Fitting a nanobody to the sheet of immunity protein Imm1

A surface made mostly of strands poses an awkward chemical problem. On the immunity protein Imm1 from Pseudonocardiaceae, aromatic and aliphatic side chains lie among charged ones, so a binder must cover the greasy patches without stranding polar groups away from water. Every structure here was computed, and every outcome reflects a predicted interface rather than a measured affinity.

Target: MVALRAWYDPDNDDEPIIVGTTADVDTFLDRLQADRAAMQVPPLMQLSRRDAEGWAVLHIGVNTDRGVLAHTDATGSFVTTNGTATDQPLTYDYMGHVREVPGNAEVPLDDVRRAVHEFVITNGARPTSVEWQPDEV

Starting nanobody: DVQLQASGGGSVQAGGSLRLSCVASQNIPKTILMGWYRQVPGSQRERVALIGYDDTFYAGSVEGRFTISRDNAKNSIYLQMNNLKPEDSAVYYCRADVFSQYWGQGTQVTVSS

Predicted starting complex, target first:
């Protein structure tokens, strides 16, 4: 049974929403996409897995027809890449806090959805359906 | 925007201890991944420790010697460093989230043999 923890609402950081299926996560992605229209800065959400076998965290940003992912586990942190060399950063809003992402991190939203589904199905593995770059500073 | 202030560095002999602090200028939700990184001149930054909602991660080179902790009431994270070795010498930085955002100024740790 998959039991991921979702965080999005800045007024509720003590009790996660439990996500067990790709349909559950699509409900959240649809909400982010709808919320984007009323926001000046696109929204981010977090999915996390924590059990006896380990942990992983996926950050998911939705910006109209594009989005970003960041995957963190014990082996490292990675962010999506569209393969360009553009370094102009973009901003997203996670729970009321501005986050900067690399300008080349945005990929088509369909690819974001597919990768998030993969994360749910695999219970936290880094999705293989998108390209990744290391989160280097 | 949130600003981070790292402190607590200094000089210590091998085997000694130091405690680093990182204070945020405003409340940071505990679901935001925060962490400590270190950099030796001429090298890339290396992840030392992360703390999320209820989980922690340590680099293999510091596991068992370093402990990350969070005090949400003080908007702070800490790094307790015990049994320090000369190879732990670096500038230590704190970071809020996995994205390149909210870096502290860094604090120098120097461990002499």
């Amino acid at each position: 049974m998959v039991a991921l923890r979702a965080w999005y609402d800045p007024d509720n950081d003590d009790e996660p929403i439990i996500v067990g299926t790709t349909a559950d996560v699509d409900t959240f992605l649809d909400r982010l996409q709808a919320d984007r229209a009323a926001m000046q800065v696109p929204p981010l959400m977090q999915l996390s897995r924590r059990d006896a076998e380990g942990w992983a965290v996926l950050h998911i940003g939705v910006n109209t027809d594009r989005g970003v992912l960041a995957h963190t586990d014990a082996t490292g942190s990675f962010v999506t890449t569209n393969g360009t060399a553009t370094d102009q950063p973009l901003t997203y809003d996670y729970m009321g806090h501005v986050r900067e992402v690399p300008g080349n991190a945005e990929v088509p939203l369909d690819d974001v959805r597919r990768a998030v589904h993969e994360f749910v199905i695999t219970n936290g593995a880094r999705p293989t359906s998108v390209e990744w770059q290391p989160d280097e500073v | 925007d949130v600003q981070l202030q790292a402190s607590g560095g200094g000089s210590v002999q091998a085997g000694g201890s130091l405690r680093l602090s990182c204070v945020a200028s405003q409340n940071i939700p505990k679901t935001i991944l925060m962490g400590w990184y270190r950099q030796v001149p001429g090298s890339q930054r290396e992840r030392v420790a992360l703390i999320g909602y209820d989980d922690t991660f340590y680099a293999g080179s510091v596991e068992g010697r370093f402990t990350i902790s969070r005090d949400n009431a003080k908007n702070s994270i800490y790094l307790q460093m015990n049994n320090l070795k000369p190879e732990d010498s670096a500038v230590y930085y704190c970071r809020a989230d996995v994205f390149s955002q909210y870096w502290g100024q860094g604090t120098q740790v120097t461990v002499s043999s």

Numbering runs sequentially along each chain rather than by an antibody scheme. Each trial made replacements in the running best, initially this nanobody, and was compared with it.

Trial 1 assessed K30A/Y53H, whose predicted binding was on par with the running best. The binder's K30 in CDR1 lost its salt bridge to target D14. In CDR2, histidine still lay against target W7 but lacked tyrosine's hydrogen bond to the D14 backbone. Neither polar link seemed essential, and the starting design stayed.

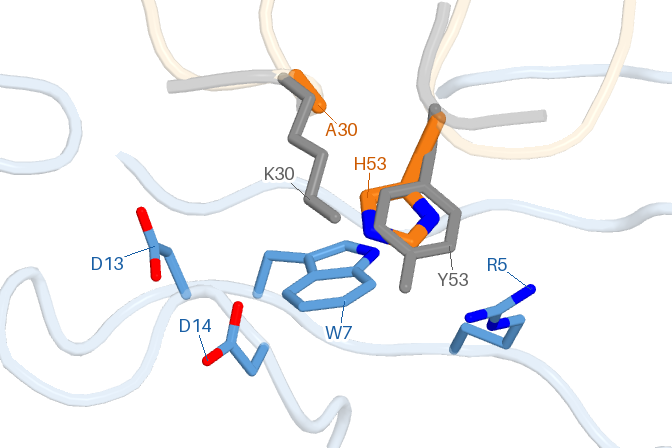
K30A/Y53H near target W7, D13 and D14, with old side chains gray, new ones orange and target residues blue. The close-ups each come from a single predicted structure, whose polar contacts are dashed; the text counts only contacts that most of the models share.

With L33M/D54S in trial 2, the complex was predicted to form far less readily. The binder's L33 in CDR1 had rested on target V57, H59 and T72, while D54 in CDR2 had paired with target R5. The variant could not be placed reliably, leaving no new contacts to show which replacement mattered, and it was dropped.

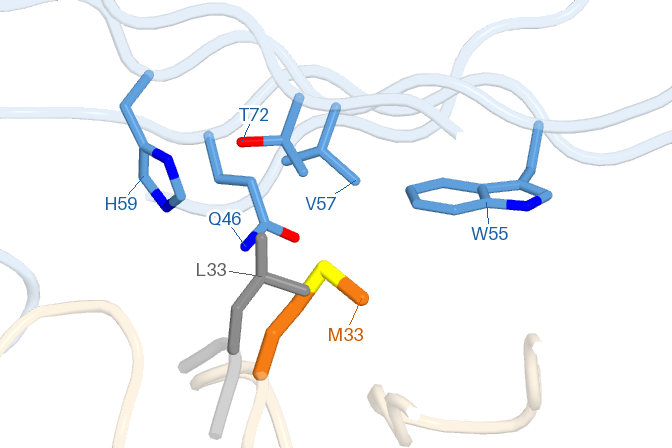
L33M beside target V57, H59 and T72.

Introducing L50Q/V98I in trial 3 left predicted affinity about unchanged. In CDR2, glutamine only grazed target W55, where leucine had packed. In CDR3, isoleucine leaned on target A70, whereas valine had met T72. One nonpolar contact had apparently substituted for another, and neither replacement was kept.

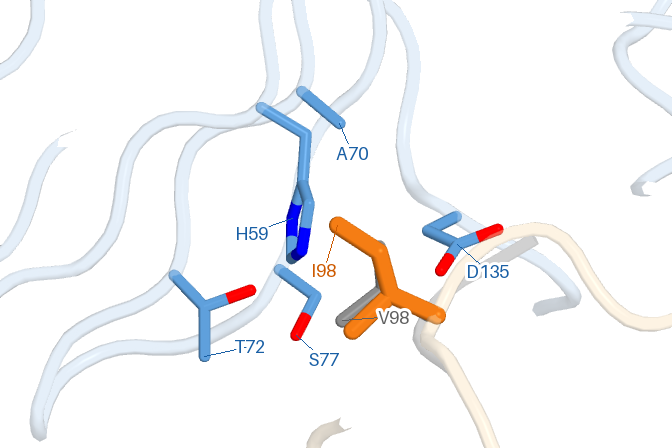
V98I among target H59, A70 and T72.

When T31A/L33D/F57Y was modeled in trial 4, the complex was greatly destabilized, with no dependable arrangement of the partners. The binder's T31 in CDR1 had hydrogen-bonded to target Y94, and F57 in CDR2 had covered target W55 and A74. Forcing aspartate into leucine's largely nonpolar seat was a plausible cause, since burying charge is costly, but it was not tested alone. The set was discarded.

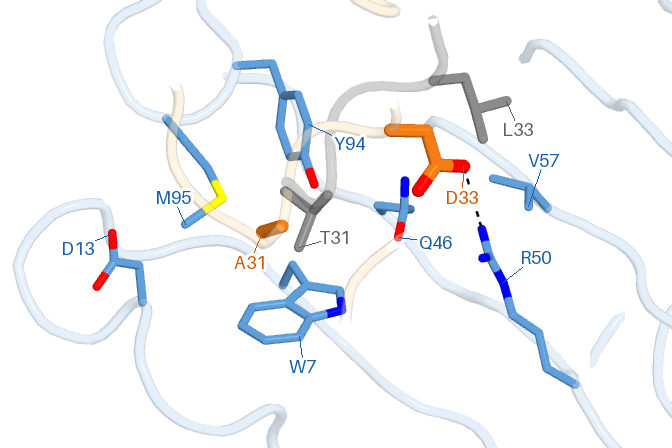
T31A/L33D with target W7, Q46, V57 and Y94.

Trial 5 assessed V98P, and its predicted binding was stronger. Where valine had touched target T72, proline settled against H59 and A70, and its backbone hydrogen-bonded to target R99. The binder's neighboring F99 reached target V79, although binder D97 lost its salt bridge to R99. Proline restricts backbone rotation and may have held CDR3 in a shape suited to the sheet. This became the running best.

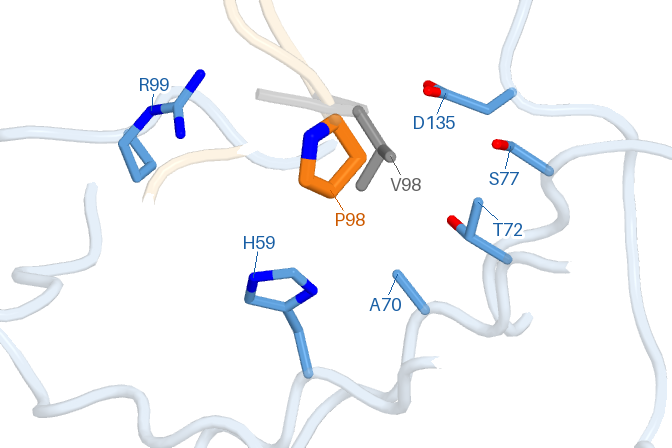
V98P beside target H59, A70 and R99.

With G52N/Q101R in trial 6, the complex was expected to form more readily. Neither original residue had a persistent contact in the running best. Asparagine in CDR2 now hydrogen-bonded to target Q46, while arginine in CDR3 merely brushed target P89 and P102. The pairing of two amides offered the clearer explanation, though the replacements were not separated. Both were carried forward, despite the loss of the salt bridge between binder D54 and target R5.

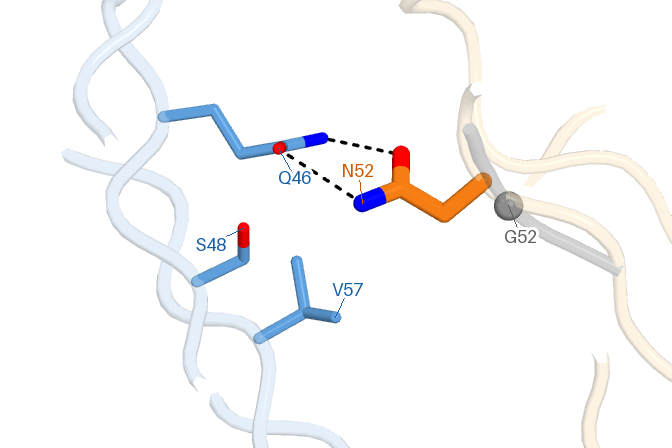
G52N near target Q46, S48 and V57.

Introducing F57V in trial 7 made little difference to predicted affinity. The binder's phenylalanine had spanned target R50 and W55, and valine retained only W55. A large ring therefore seemed dispensable here, but the running best kept it.

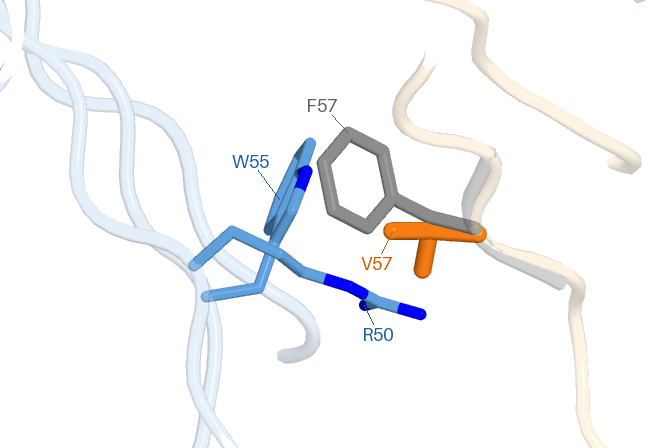
F57V next to target R50 and W55.

When R95G/A96Y/R101G was modeled in trial 8, the complex was destabilized. Among these CDR3 replacements, tyrosine pressed more fully on target R99 than alanine had, but neither glycine kept a contact, and binder R95's salt bridge to target D135 vanished. The binder also shifted, losing links to target Q46 and T72. Its framework R47 took up D135, apparently without making good the losses. The variant was set aside.

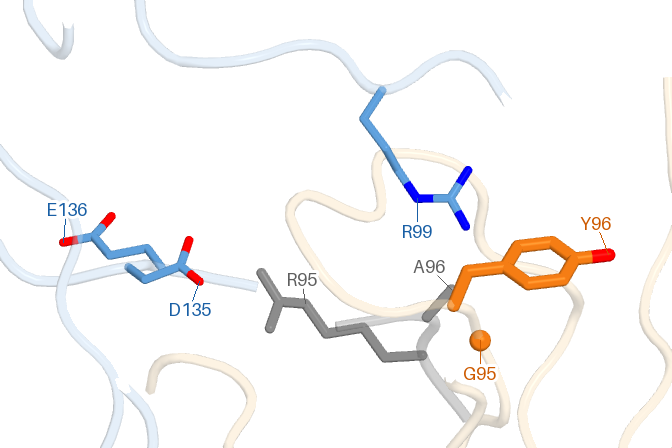
R95G/A96Y with target R99, D135 and E136.

Trial 9 assessed T31N/A96L/F99T, whose predicted binding was weaker. Asparagine preserved the contacts of binder position 31, and leucine leaned on target R99. The binder's F99, however, had nestled among target A70, V79, R99, V101 and P102. Threonine kept only V101 of these, adding contacts with target E100 and D135. It was probably too small and polar for that hydrophobic patch, and the running best stood.

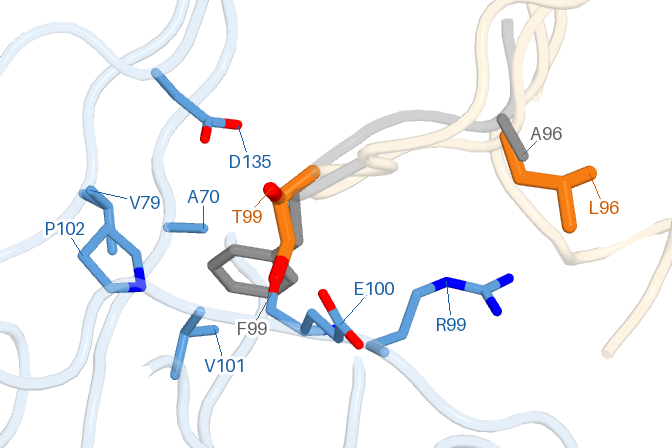
A96L/F99T among target A70, V79, R99 and V101.

With L50Q/S100Y in trial 10, the complex was predicted to form about as readily. Glutamine lay against target W55 as leucine had, and tyrosine in CDR3 only skimmed target R99, where serine had made no lasting contact. The added ring seemed to find little to cover, and neither replacement was retained.

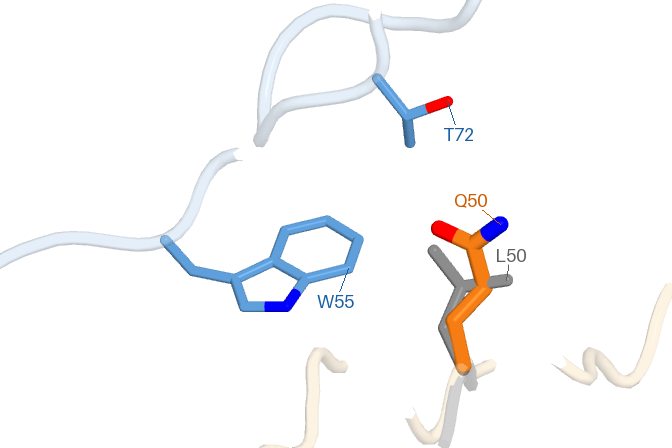
L50Q beside target W55 and T72.

Introducing L50A/Y53D in trial 11 sharply decreased predicted affinity. Alanine no longer reached target W55. Aspartate gained a salt bridge to target R5 but surrendered tyrosine's packing on W7 and D14 and its bond to the D14 backbone. Further salt bridges formed to target R50 and E100, yet the variant was rejected, suggesting that charge pairs could not repay uncovering both tryptophans.

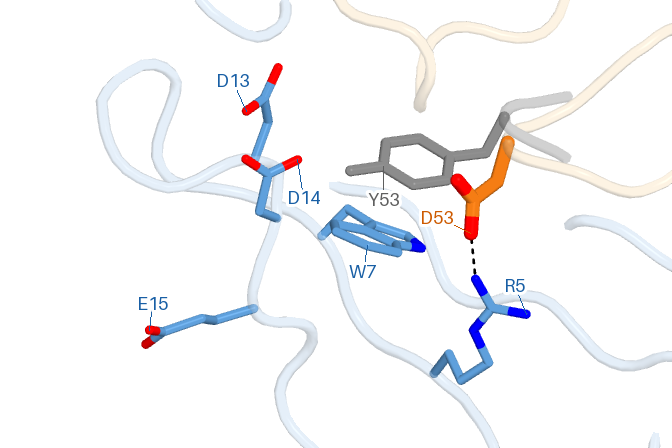
Y53D near target R5, W7 and D14.

When K30Q/P98D was modeled in trial 12, the complex was strongly destabilized. Glutamine lost the salt bridge to target D14. Aspartate scarcely met target H59 and lost proline's contacts with A70 and R99, while binder L33, R95 and F99 each lost a contact too. Since removing K30 had been tolerated in trial 1, a charge in proline's nonpolar seat was the likelier cause. The pair was dropped.

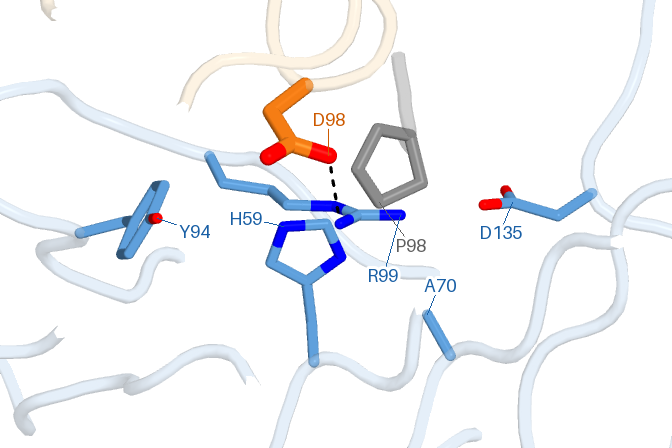
P98D with target H59, A70 and R99.

Trial 13 assessed F99P, and its predicted binding was weaker. Proline touched only target D135, leaving the patch around A70, V79 and V101, and binder R95 lost its salt bridge. This single replacement supported the inference that the position needed a large hydrophobic side chain. Phenylalanine stayed.

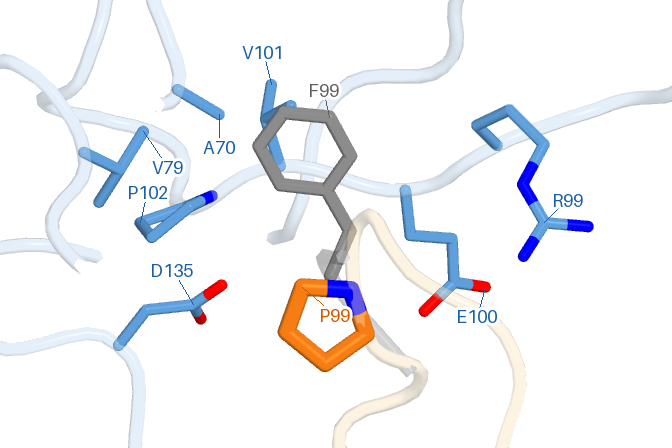
F99P near target A70, V79, V101 and D135.

With T31S/I32L/D97G in trial 14, the complex was predicted to form more readily. In CDR1, serine kept threonine's contact with target W7 and backbone bonds to Q46 and Y94, lost M95, and added hydrogen bonds to D13 and Y94. Leucine retained target Y94 but not H97. In CDR3, glycine's backbone bonded to target R99, which aspartate had only grazed. Smaller side chains may have let the backbones approach more closely, though no one replacement could be credited. All three entered the running best.

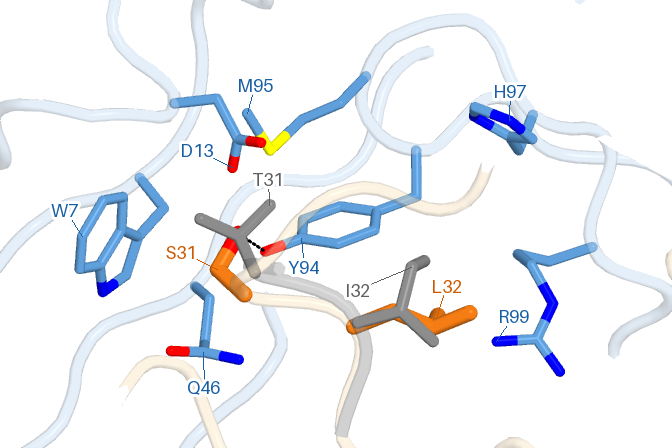
T31S/I32L among target W7, D13, Q46 and Y94.

Introducing S31T/L50V/R95Y in trial 15 greatly reduced predicted affinity. Threonine lost the backbone bond to target D13, and valine still met target W55. Tyrosine made no lasting contact, whereas the binder's arginine had paired with target D135, bonded to its backbone and lain against E136. As in trial 8, losing this positive charge beside an acidic loop was a plausible cause. The set was discarded.

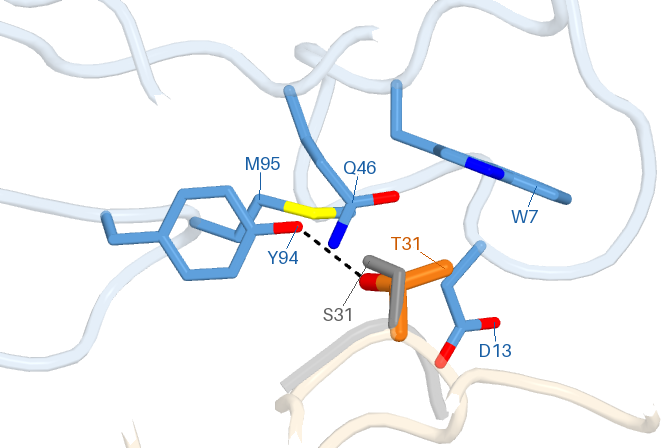
S31T near target W7, D13, Q46 and Y94.

When L33M/D55L/F57N was modeled in trial 16, the complex was essentially unaffected. Methionine kept leucine's contacts with target H59 and T72. In CDR2, L55 gave up aspartate's salt bridge to target R5 but covered R50 and W55, and N57 retained W55 while losing R50. Methionine's fit cast suspicion on D54S in trial 2, although the surrounding sequence had since changed. Nothing was carried forward.

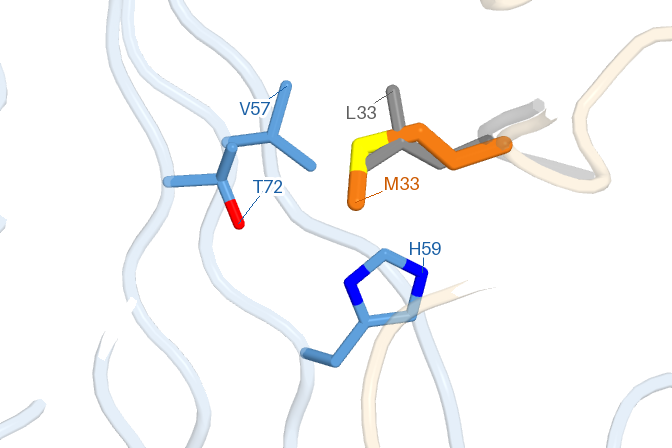
L33M against target V57, H59 and T72.

Trial 17 assessed F57V in the newer background, and predicted binding was on par with the running best. Valine exchanged phenylalanine's contact with target R50 for A74 and kept W55. The position again appeared permissive, and phenylalanine remained.

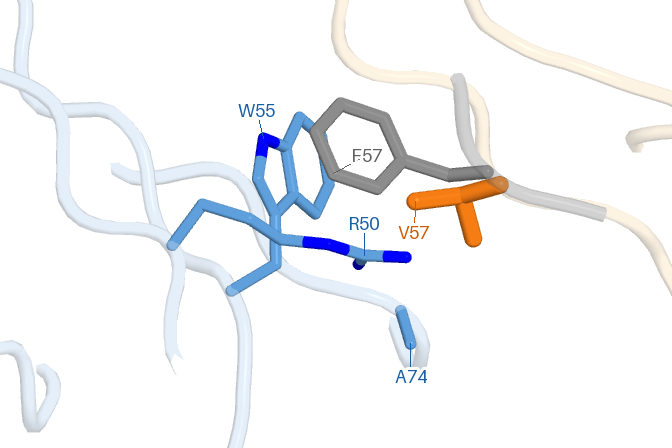
F57V with target R50, W55 and A74.

With K30R/S31T in trial 18, the complex was expected to form about as readily. Arginine preserved the salt bridge to target D14, but both positions lost their links to target D13. Those links thus seemed optional, making S31T an unlikely sole cause of the decline in trial 15. The running best was unchanged.

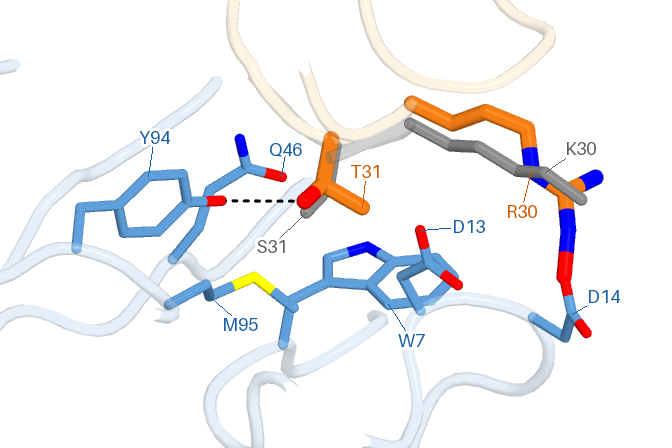
K30R/S31T beside target W7, D13, D14 and Y94.

The best design overall came from trial 14 and carried T31S/I32L/G52N/D97G/V98P/Q101R. It was predicted to bind far better than the starting nanobody, with a confidently modeled interface.

Final nanobody: DVQLQASGGGSVQAGGSLRLSCVASQNIPKSLLMGWYRQVPGSQRERVALINYDDTFYAGSVEGRFTISRDNAKNSIYLQMNNLKPEDSAVYYCRAGPFSRYWGQGTQVTVSS

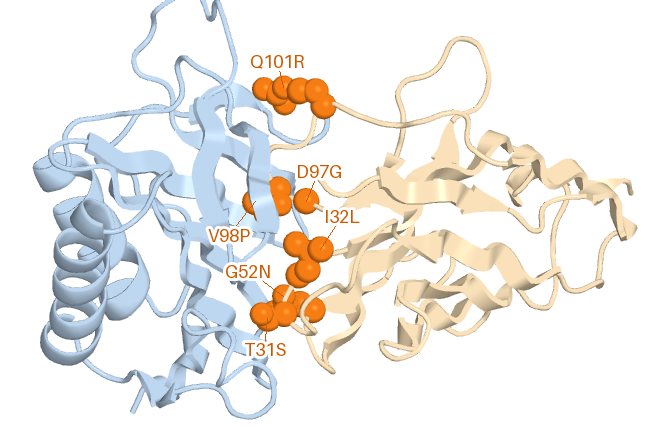
The whole final complex, with the target pale blue, the binder pale orange and side chains that differ from the start as orange spheres.

The predictions favored a binder with well-seated nonpolar side chains on the sheet. The clearest evidence, from single replacements, lay in CDR3: proline at 98 against target H59 and A70, and phenylalanine at 99 in the patch including target V79 and V101. Combined replacements suggested leucine or methionine at binder position 33 over target H59 and T72, an aromatic ring at 53 on target W7, and something larger than alanine at 50 against target W55.

Around these, the favored polar contacts were binder R95 with target D135, binder N52 with target Q46, and backbone bonds from serine or threonine at 31 to target Q46 and Y94 and from G97 and P98 to target R99. Binder D54, paired with target R5 in the final model, seemed prudent to keep, though its role remained uncertain. Binder positions 30, 55, 57 and 100 tolerated change.

The predictions argued against aspartate at binder positions 33, 53 or 98, shrinking F99, removing R95, and trading coverage of the target's hydrophobic surface for extra salt bridges.